Side-chain substitutions in a minibinder against Hahella ATP synthase subunit epsilon

Target, the epsilon subunit of the F0F1 ATP synthase from Hahella: MTPFTAILRDSDQELRIDDVVSFRCRDASGGFSLQARHADFLTLTESGLSQLMRGQGVQFLAATSGLLEFEKGVLYFSTRRFFIDADADIIQQRLMEWLANEKERRASSHVHLQHLEHELIRRLSRA

Starting binder, 80 residues: MPPKNLRFLEPVDIEVAGRTYRAKMVAFQDESDELVAHGVAENEDGETVFAAEYFESPEGIEEVMIRLLREKLEALEARR

Backbone model:
Amino acid sequence: MTPFTAILRDSDQELRIDDVVSFRCRDASGGFSLQARHADFLTLTESGLSQLMRGQGVQFLAATSGLLEFEKGVLYFSTRRFFIDADADIIQQRLMEWLANEKERRASSHVHLQHLEHELIRRLSRA
Amino acid sequence: MPPKNLRFLEPVDIEVAGRTYRAKMVAFQDESDELVAHGVAENEDGETVFAAEYFESPEGIEEVMIRLLREKLEALEARR
């Protein structure tokens, strides 16, 4: 099978993976697979577990929702956070932990933003 | 709910340390219906930075994303 390259990006890292023969993931239409001769396309992926099939074996990708582009035989995937490993259970756990911590971070940011909005309203009311 | 409402923002050039980076940004709603934006800034040599963040509303996404990308570009250039 003809291999292709996948380039994975999140907020902290970029990873190039060569010799991918198939990529399986999910979008709004359900599960789908990509091979090197697949037509160019662009989609939004669901958060969850995906598979990169390489000549040497399978690697699993756990990621938040992201943008997937396949262009001229190269897969580009960008997301907020991804994990990749041969062991799916490990990366699923890491993604769940990251999502829990992210939810906590966002709750703190939301409270801070609400206080800033209140300050702005107060200042505008003086004008 | 599946991710939806993909919108491409106008590309913007960011100047850092004498280099020009073309920033390309998208916004969409994730499967939890939360507003997310992604941005990539790339120079002519193929050097890139990436940023992604949640947003409460569509107003100001471009300005915030440009600021986030600029911060990452400044860090990149500082390591040069």

The site was a surface of target strands and loops with a helical region alongside. In the starting complex, binder P3, L6, F8 and F28 covered a hydrophobic patch formed by target L42, L44 and L67. The binder's fourth strand laid F50 against target D10, S11, S78 and T79, and Y54 against target R80 and R106, while binder E34 formed a salt bridge with that same R106.

All structures and binding outcomes here were computer predictions, and none was measured. Each design was made from the baseline, meaning the best design up to that point, and compared with it.

Design 1. When it came to F50→W's smaller aromatic counterpart, F50→Y, predicted binding got much worse. The phenylalanine, on the fourth strand, had rested against target D10, S11, S78 and T79. The added hydroxyl may have lacked room or a hydrogen-bond partner there, but the variant could not be placed reliably on the target, so its contacts offered no test of that idea.

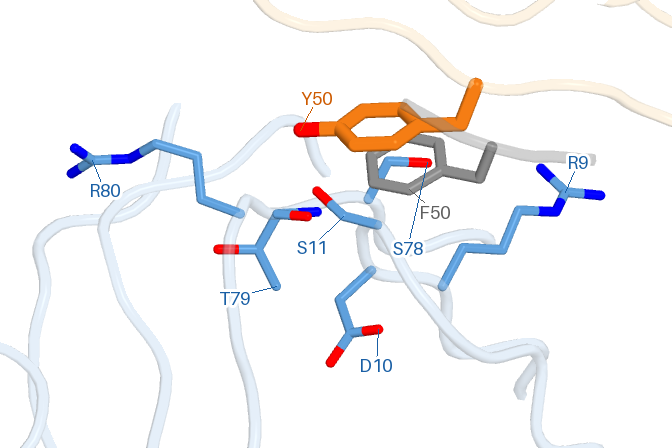
F50→Y near target R9, D10, S11, S78, T79 and R80, with the old side chain gray, the new one orange and target residues blue. Throughout, dashed lines are the polar contacts of just the one model drawn; the text counts only contacts that most of the models share.

Design 2. Modelled binding after L6→P improved. The leucine, in the N-terminal loop, had touched target L42, L44 and L67, whereas proline only grazed L44. The binder shifted, bringing its K24 into a salt bridge with target E69 and its V26 onto target L44, while a few contacts elsewhere lapsed. The benefit probably came from this repositioning. The design became the baseline.

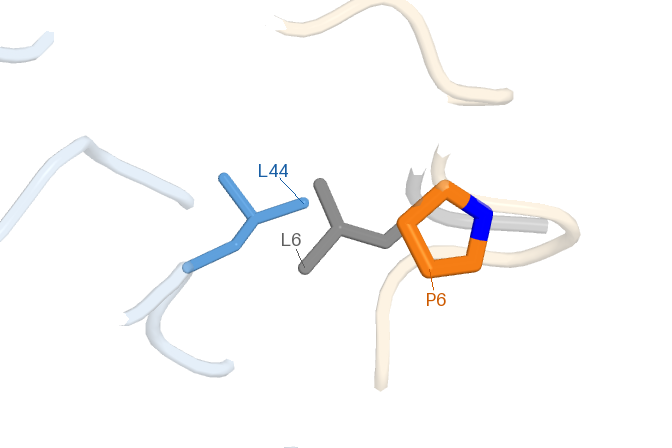
L6→P beside target L44, with the old binder laid onto the new pose.

Design 3. With K24→A, expected binding was far worse than that of the baseline. Alanine at this second-strand position lost the salt bridge to target E69 and made no lasting contact in its place. This suggested that the charge pair was an important support for the new pose.

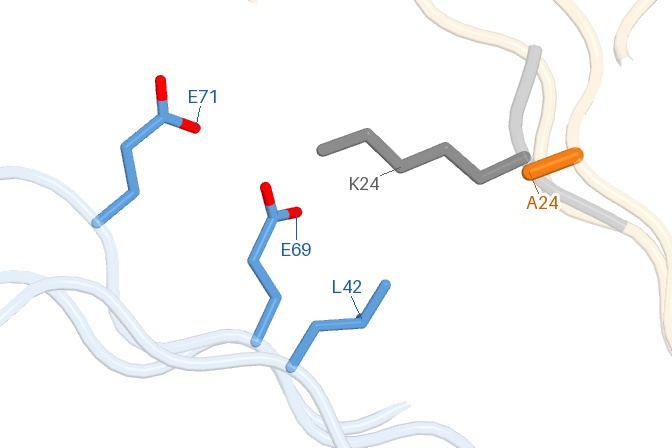
K24→A with target L42, E69 and E71.

Design 4. In this model, F55→R appeared to leave the binder much worse at binding the target. F55, on the fourth strand, had no persistent target contact, and the variant gave no trustworthy pose, so contacts did not explain the result. A charge in place of the aromatic ring may have disturbed the binder's own fold.

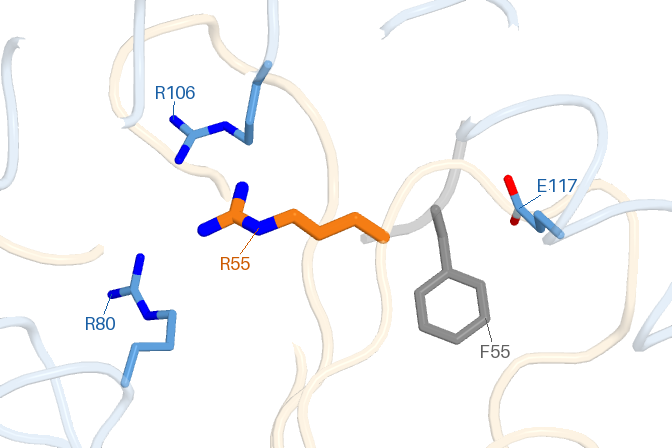
F55→R laid onto the earlier pose, with target R80, R106 and E117.

Design 5. The thing to know about A52→N was that it greatly strengthened the predicted interaction. Alanine, on the fourth strand, had only brushed target R80. Asparagine hydrogen-bonded to target S11, and binder K24 and H38 gained contacts with target L42 and T79, respectively. A small amide seemed well suited to this polar loop. N52 joined P6 in the baseline.

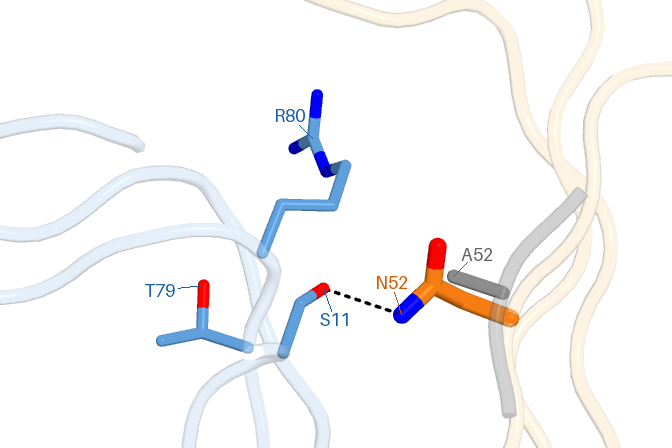
A52→N with target S11, T79 and R80.

Design 6. Computed against the baseline, F28→W with Y54→Q was negative for binding. On the second strand, tryptophan kept the contacts with target L44 and S65, added G66 and hydrogen-bonded to S65. Glutamine preserved the tyrosine's hydrogen bond to target R80 but lost its contact with R106. The pose also moved, and binder E31 and H38 lost their polar links to target R80. Neither substitution could be blamed alone.

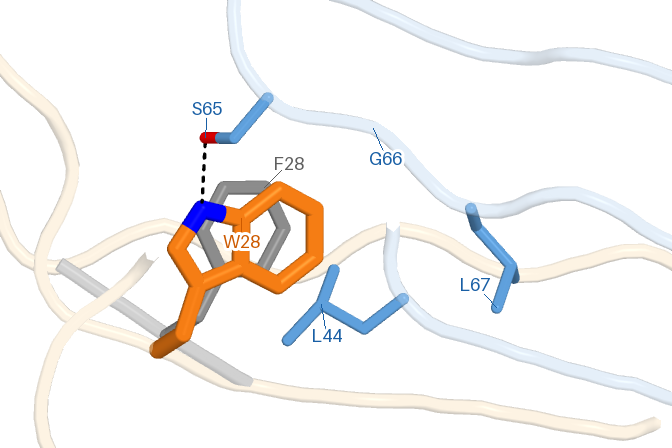
F28→W with target L44, S65, G66 and L67, the old binder laid onto the new pose.

Design 7. As for F50→W, predicted binding got far worse. In this baseline the phenylalanine lay against target R9, S78 and T79. Tryptophan kept R9, reached target E14 and hydrogen-bonded to the backbone of D10, but left S78 and T79. Taken with the tyrosine result, this suggested a space that fitted a plain phenyl ring closely.

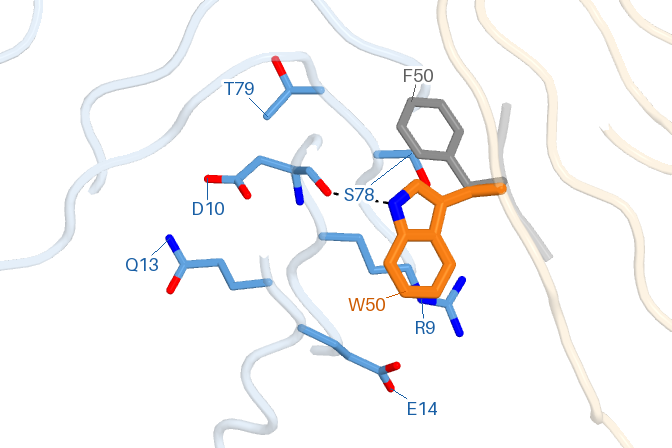
F50→W with target R9, D10, E14, S78 and T79.

Design 8. Modelled binding after M1→N deteriorated. The binder's first residue kept its backbone-to-backbone hydrogen bond with target S47 and added another from its backbone to the same serine. No contact was lost, so the contacts did not account for the decline.

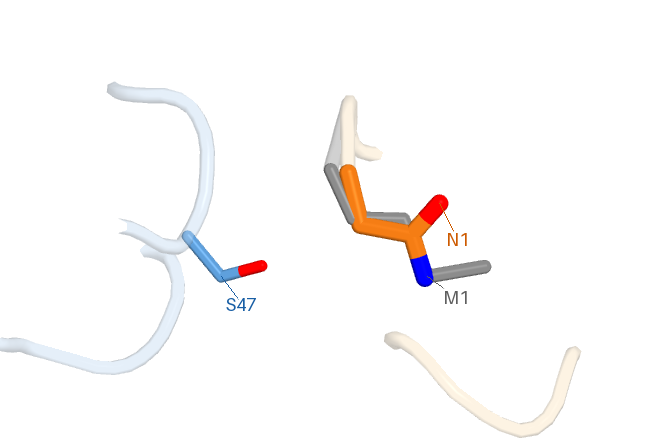
M1→N beside target S47.

Design 9. Expected binding with P3→H fell far below that of the baseline. Proline had nestled against target L44, E46 and S65. Histidine traded S65 for target A28 and hydrogen-bonded to the L44 backbone, but the backbone pairing of binder M1 with target S47 disappeared. The rigid proline may have held the N-terminal loop in position.

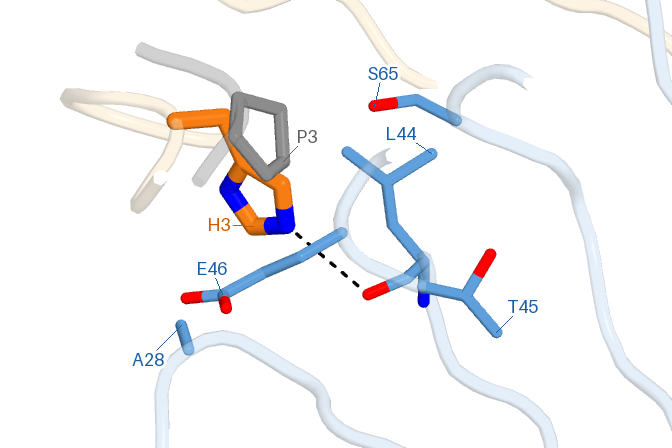
P3→H with target A28, L44, T45, E46 and S65.

Design 10. In the model, E34→H appeared to make this a much poorer binder. Glutamate, on the third strand, had lain along target R106 and formed a salt bridge with it. Histidine scarcely reached R106 and neighboring A107. Being mostly neutral, it was presumably no replacement for a negative charge facing that helix.

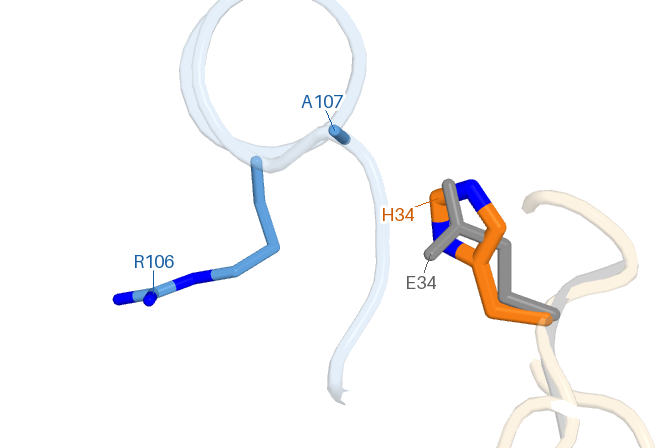
E34→H with target R106 and A107, the old binder laid onto the new pose.

Design 11. The main point about K24→R with Y54→P was that the pair greatly weakened the predicted interaction. Arginine still touched target L42 but, despite keeping the positive charge, lost the lysine's salt bridges to target E69 and E71. Proline gave up the tyrosine's contacts with target R80 and R106. Either loss could have mattered, and this design did not separate them.

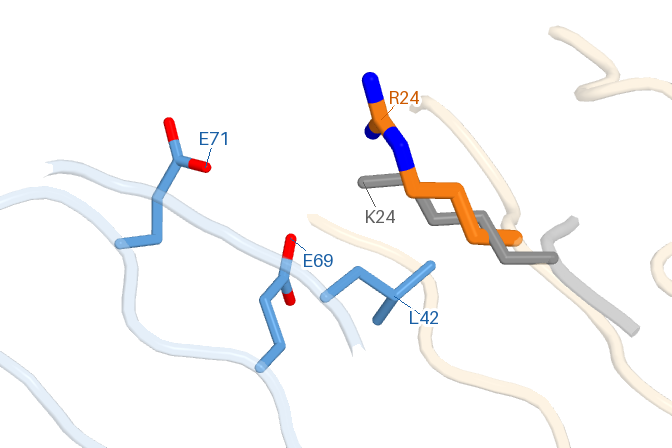
K24→R with target L42, E69 and E71.

Design 12. For P6→W against the baseline, the computed outcome was strongly negative. Where proline had skimmed target L44, tryptophan sat against both A28 and L44. Elsewhere, binder E31 lost contact with target T64 and L99, and binder H38 with target L67. Leucine and tryptophan each touched more of the target than proline and fared worse, suggesting that loop shape mattered more here than hydrophobic bulk.

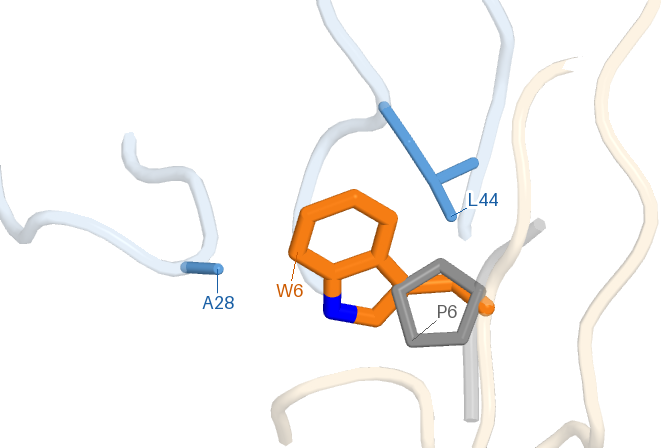
P6→W with target A28 and L44.

Design 13. When it came to P2→N with V26→F, modelled binding got much worse. In the N-terminal loop, residue 2 moved from target E46 to A28. On the second strand, phenylalanine kept target L67 but exchanged L44 for S78. The binder shifted, its F8 leaving target T43 and L44 and its M1 losing the backbone pairing with target S47. A looser loop, a crowding ring or both could have been responsible.

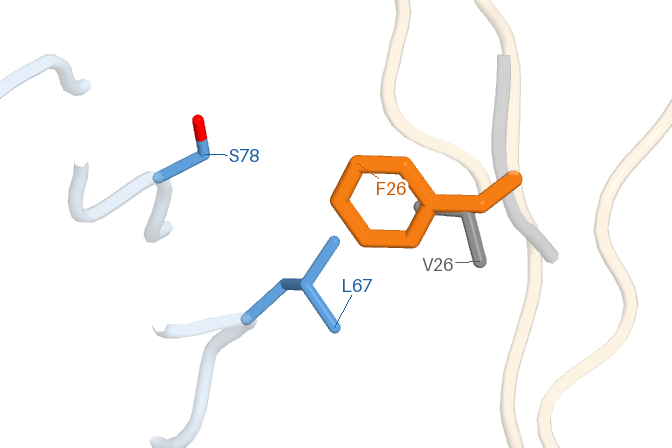
V26→F with target L67 and S78, the old binder laid onto the new pose.

Design 14. Predicted binding after H38→Y and F50→L deteriorated sharply. Histidine, on the third strand, had touched target L67, T79 and R80 and hydrogen-bonded to R80. Tyrosine bonded to the backbone of target S65 instead and lay against S65, G66 and R80. Leucine at position 50 kept target S78 and added D10, but lost R9 and T79. Poorer fit at either position was plausible.

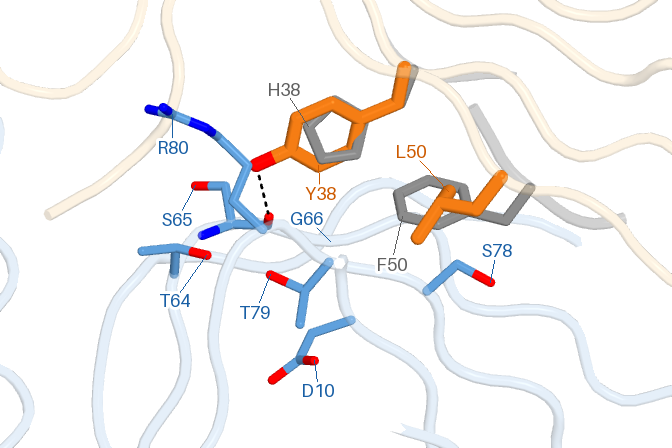
H38→Y and F50→L with target D10, S65, G66, S78, T79 and R80.

Design 15. With Y54→P alone, expected binding was far worse than the baseline's. The hydrogen bond to target R80 and the contact with R106 vanished, as did the salt bridges from binder E31 and E34 to those arginines. Proline also lacks a backbone NH and may have distorted the fourth strand. It was therefore enough to produce a loss like that in design 11, leaving the effect of K24→R unresolved.

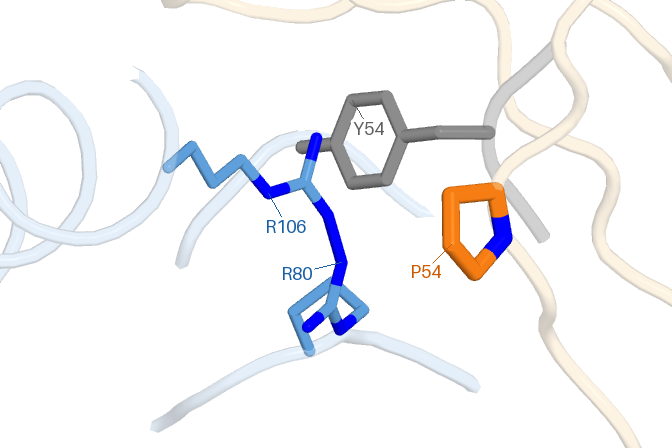
Y54→P with target R80 and R106.

Design 16. In this model, H38→L with E42→R appeared to leave the binder much better at binding the target. Both sat on the third strand. Leucine gave up the hydrogen bond to target R80 and settled against G66 and L67, a nonpolar match for the hydrophobic patch. Binder E42 had been close to the like charges of target E69 and E71, whereas arginine formed salt bridges with both and leaned on target Y76. Turning repulsion into attraction probably helped, though neither substitution was tested alone. Both were carried into the baseline.

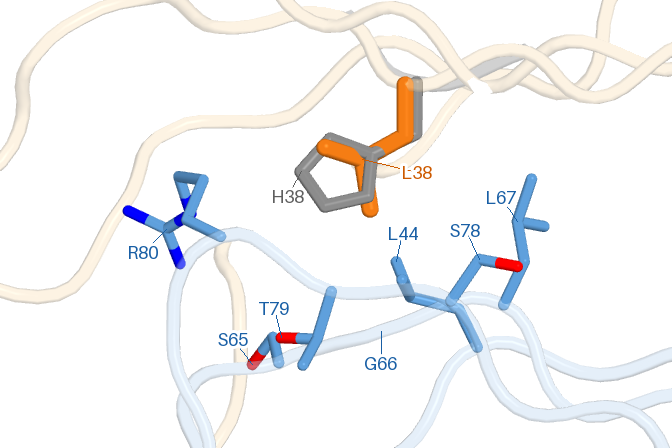
H38→L with target L44, S65, G66, L67, S78, T79 and R80.

Design 17. The thing to note about M1→Y with V36→D was that it weakened the modelled interaction. Tyrosine kept the backbone pairing with target S47 but replaced a second hydrogen bond with packing. On the third strand, aspartate formed a salt bridge with target R80, which valine had hardly touched. Binder D30 lost its own bridge to R80, however, so the new pair may simply have displaced an old one. The two effects were not separated.

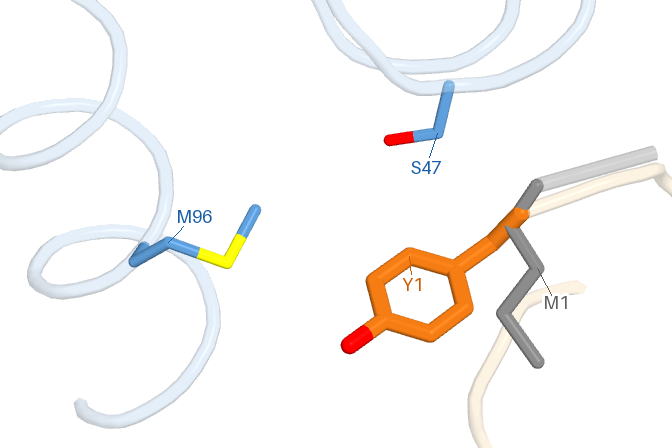
M1→Y with target S47 and M96.

Design 18. Computed against the current baseline, M1→N was flat for binding. The backbone pairing with target S47 survived, although the second hydrogen bond to that serine did not. A main-chain contact could plausibly tolerate a new side chain, but the same substitution had been unfavorable in design 8, so its effect seemed to depend on context. M1 stayed.

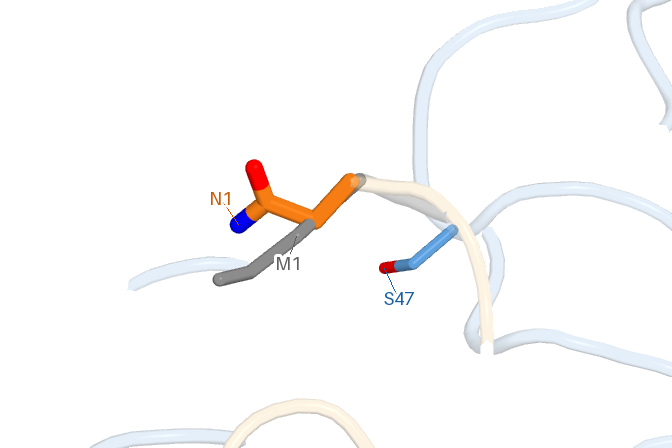
M1→N next to target S47.

Design 19. Predicted binding after T48→S remained comparable. Threonine, on the fourth strand, had rested against target R9, while serine hydrogen-bonded to it through both backbone and side chain. Binder V40 lost its contact with target L67. The polar gains and packing losses may have cancelled, and the baseline kept T48.

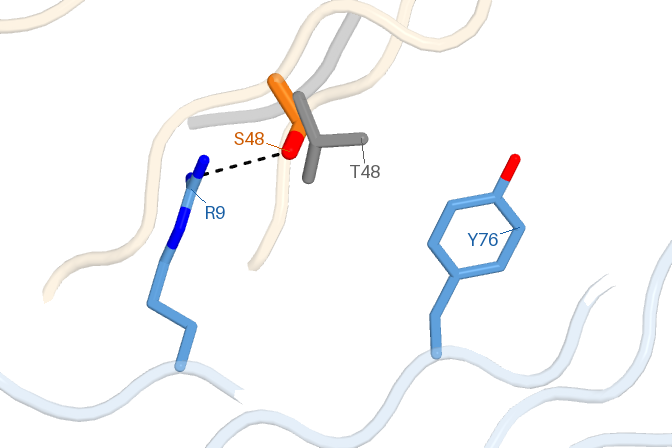
T48→S with target R9 and Y76.

The best design overall was design 16, which carried L6→P, H38→L, E42→R and A52→N and was predicted to bind far better than the start, with a confidently modelled interface.

Its sequence: MPPKNPRFLEPVDIEVAGRTYRAKMVAFQDESDELVALGVARNEDGETVFANEYFESPEGIEEVMIRLLREKLEALEARR

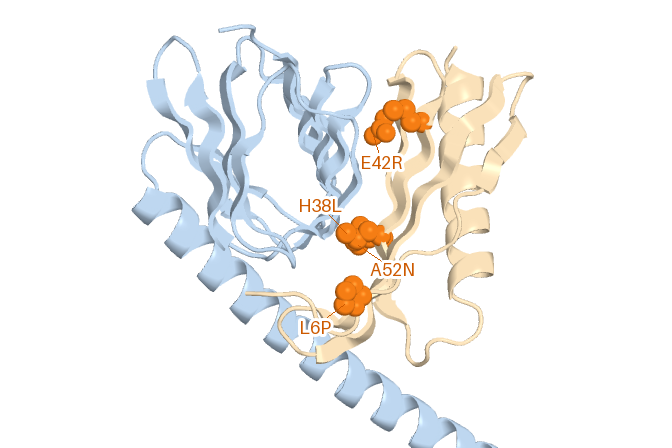
The whole final complex, with the target pale blue, the binder pale orange and side chains that differ from the start as orange spheres.

The predictions favored a binder that covered target L42, L44 and L67 with nonpolar side chains, supplied here by P3, F8, V26, F28, L38 and V40. In the binder's N-terminal loop, proline was preferred at positions 3 and 6, and residue 1 held target S47 through its backbone. Along the fourth strand, the preferred set was phenylalanine at 50 against target S78 and T79, asparagine at 52 to reach target S11, and tyrosine at 54 to engage target R80 and R106.

Around that center, the predictions favored complementary charges. Binder K24 and R42 faced the acidic edge at target E69 and E71, while binder D30 and E31 paired with target R80, and binder E34 with target R106. Single substitutions supported the roles of K24 and E34, whereas R42 was supported only together with L38.

The changes to avoid, by these predictions, were enlarging the ring at binder position 50, adding bulk at 6, putting histidine at 3, removing the charge at 24 or 34, and placing proline at 54 or arginine at 55. An extra hydrogen bond or a larger side chain often failed to help when established contacts were lost elsewhere, so the favored side chains were those that matched their patch of the target while letting the rest of the binder sit well.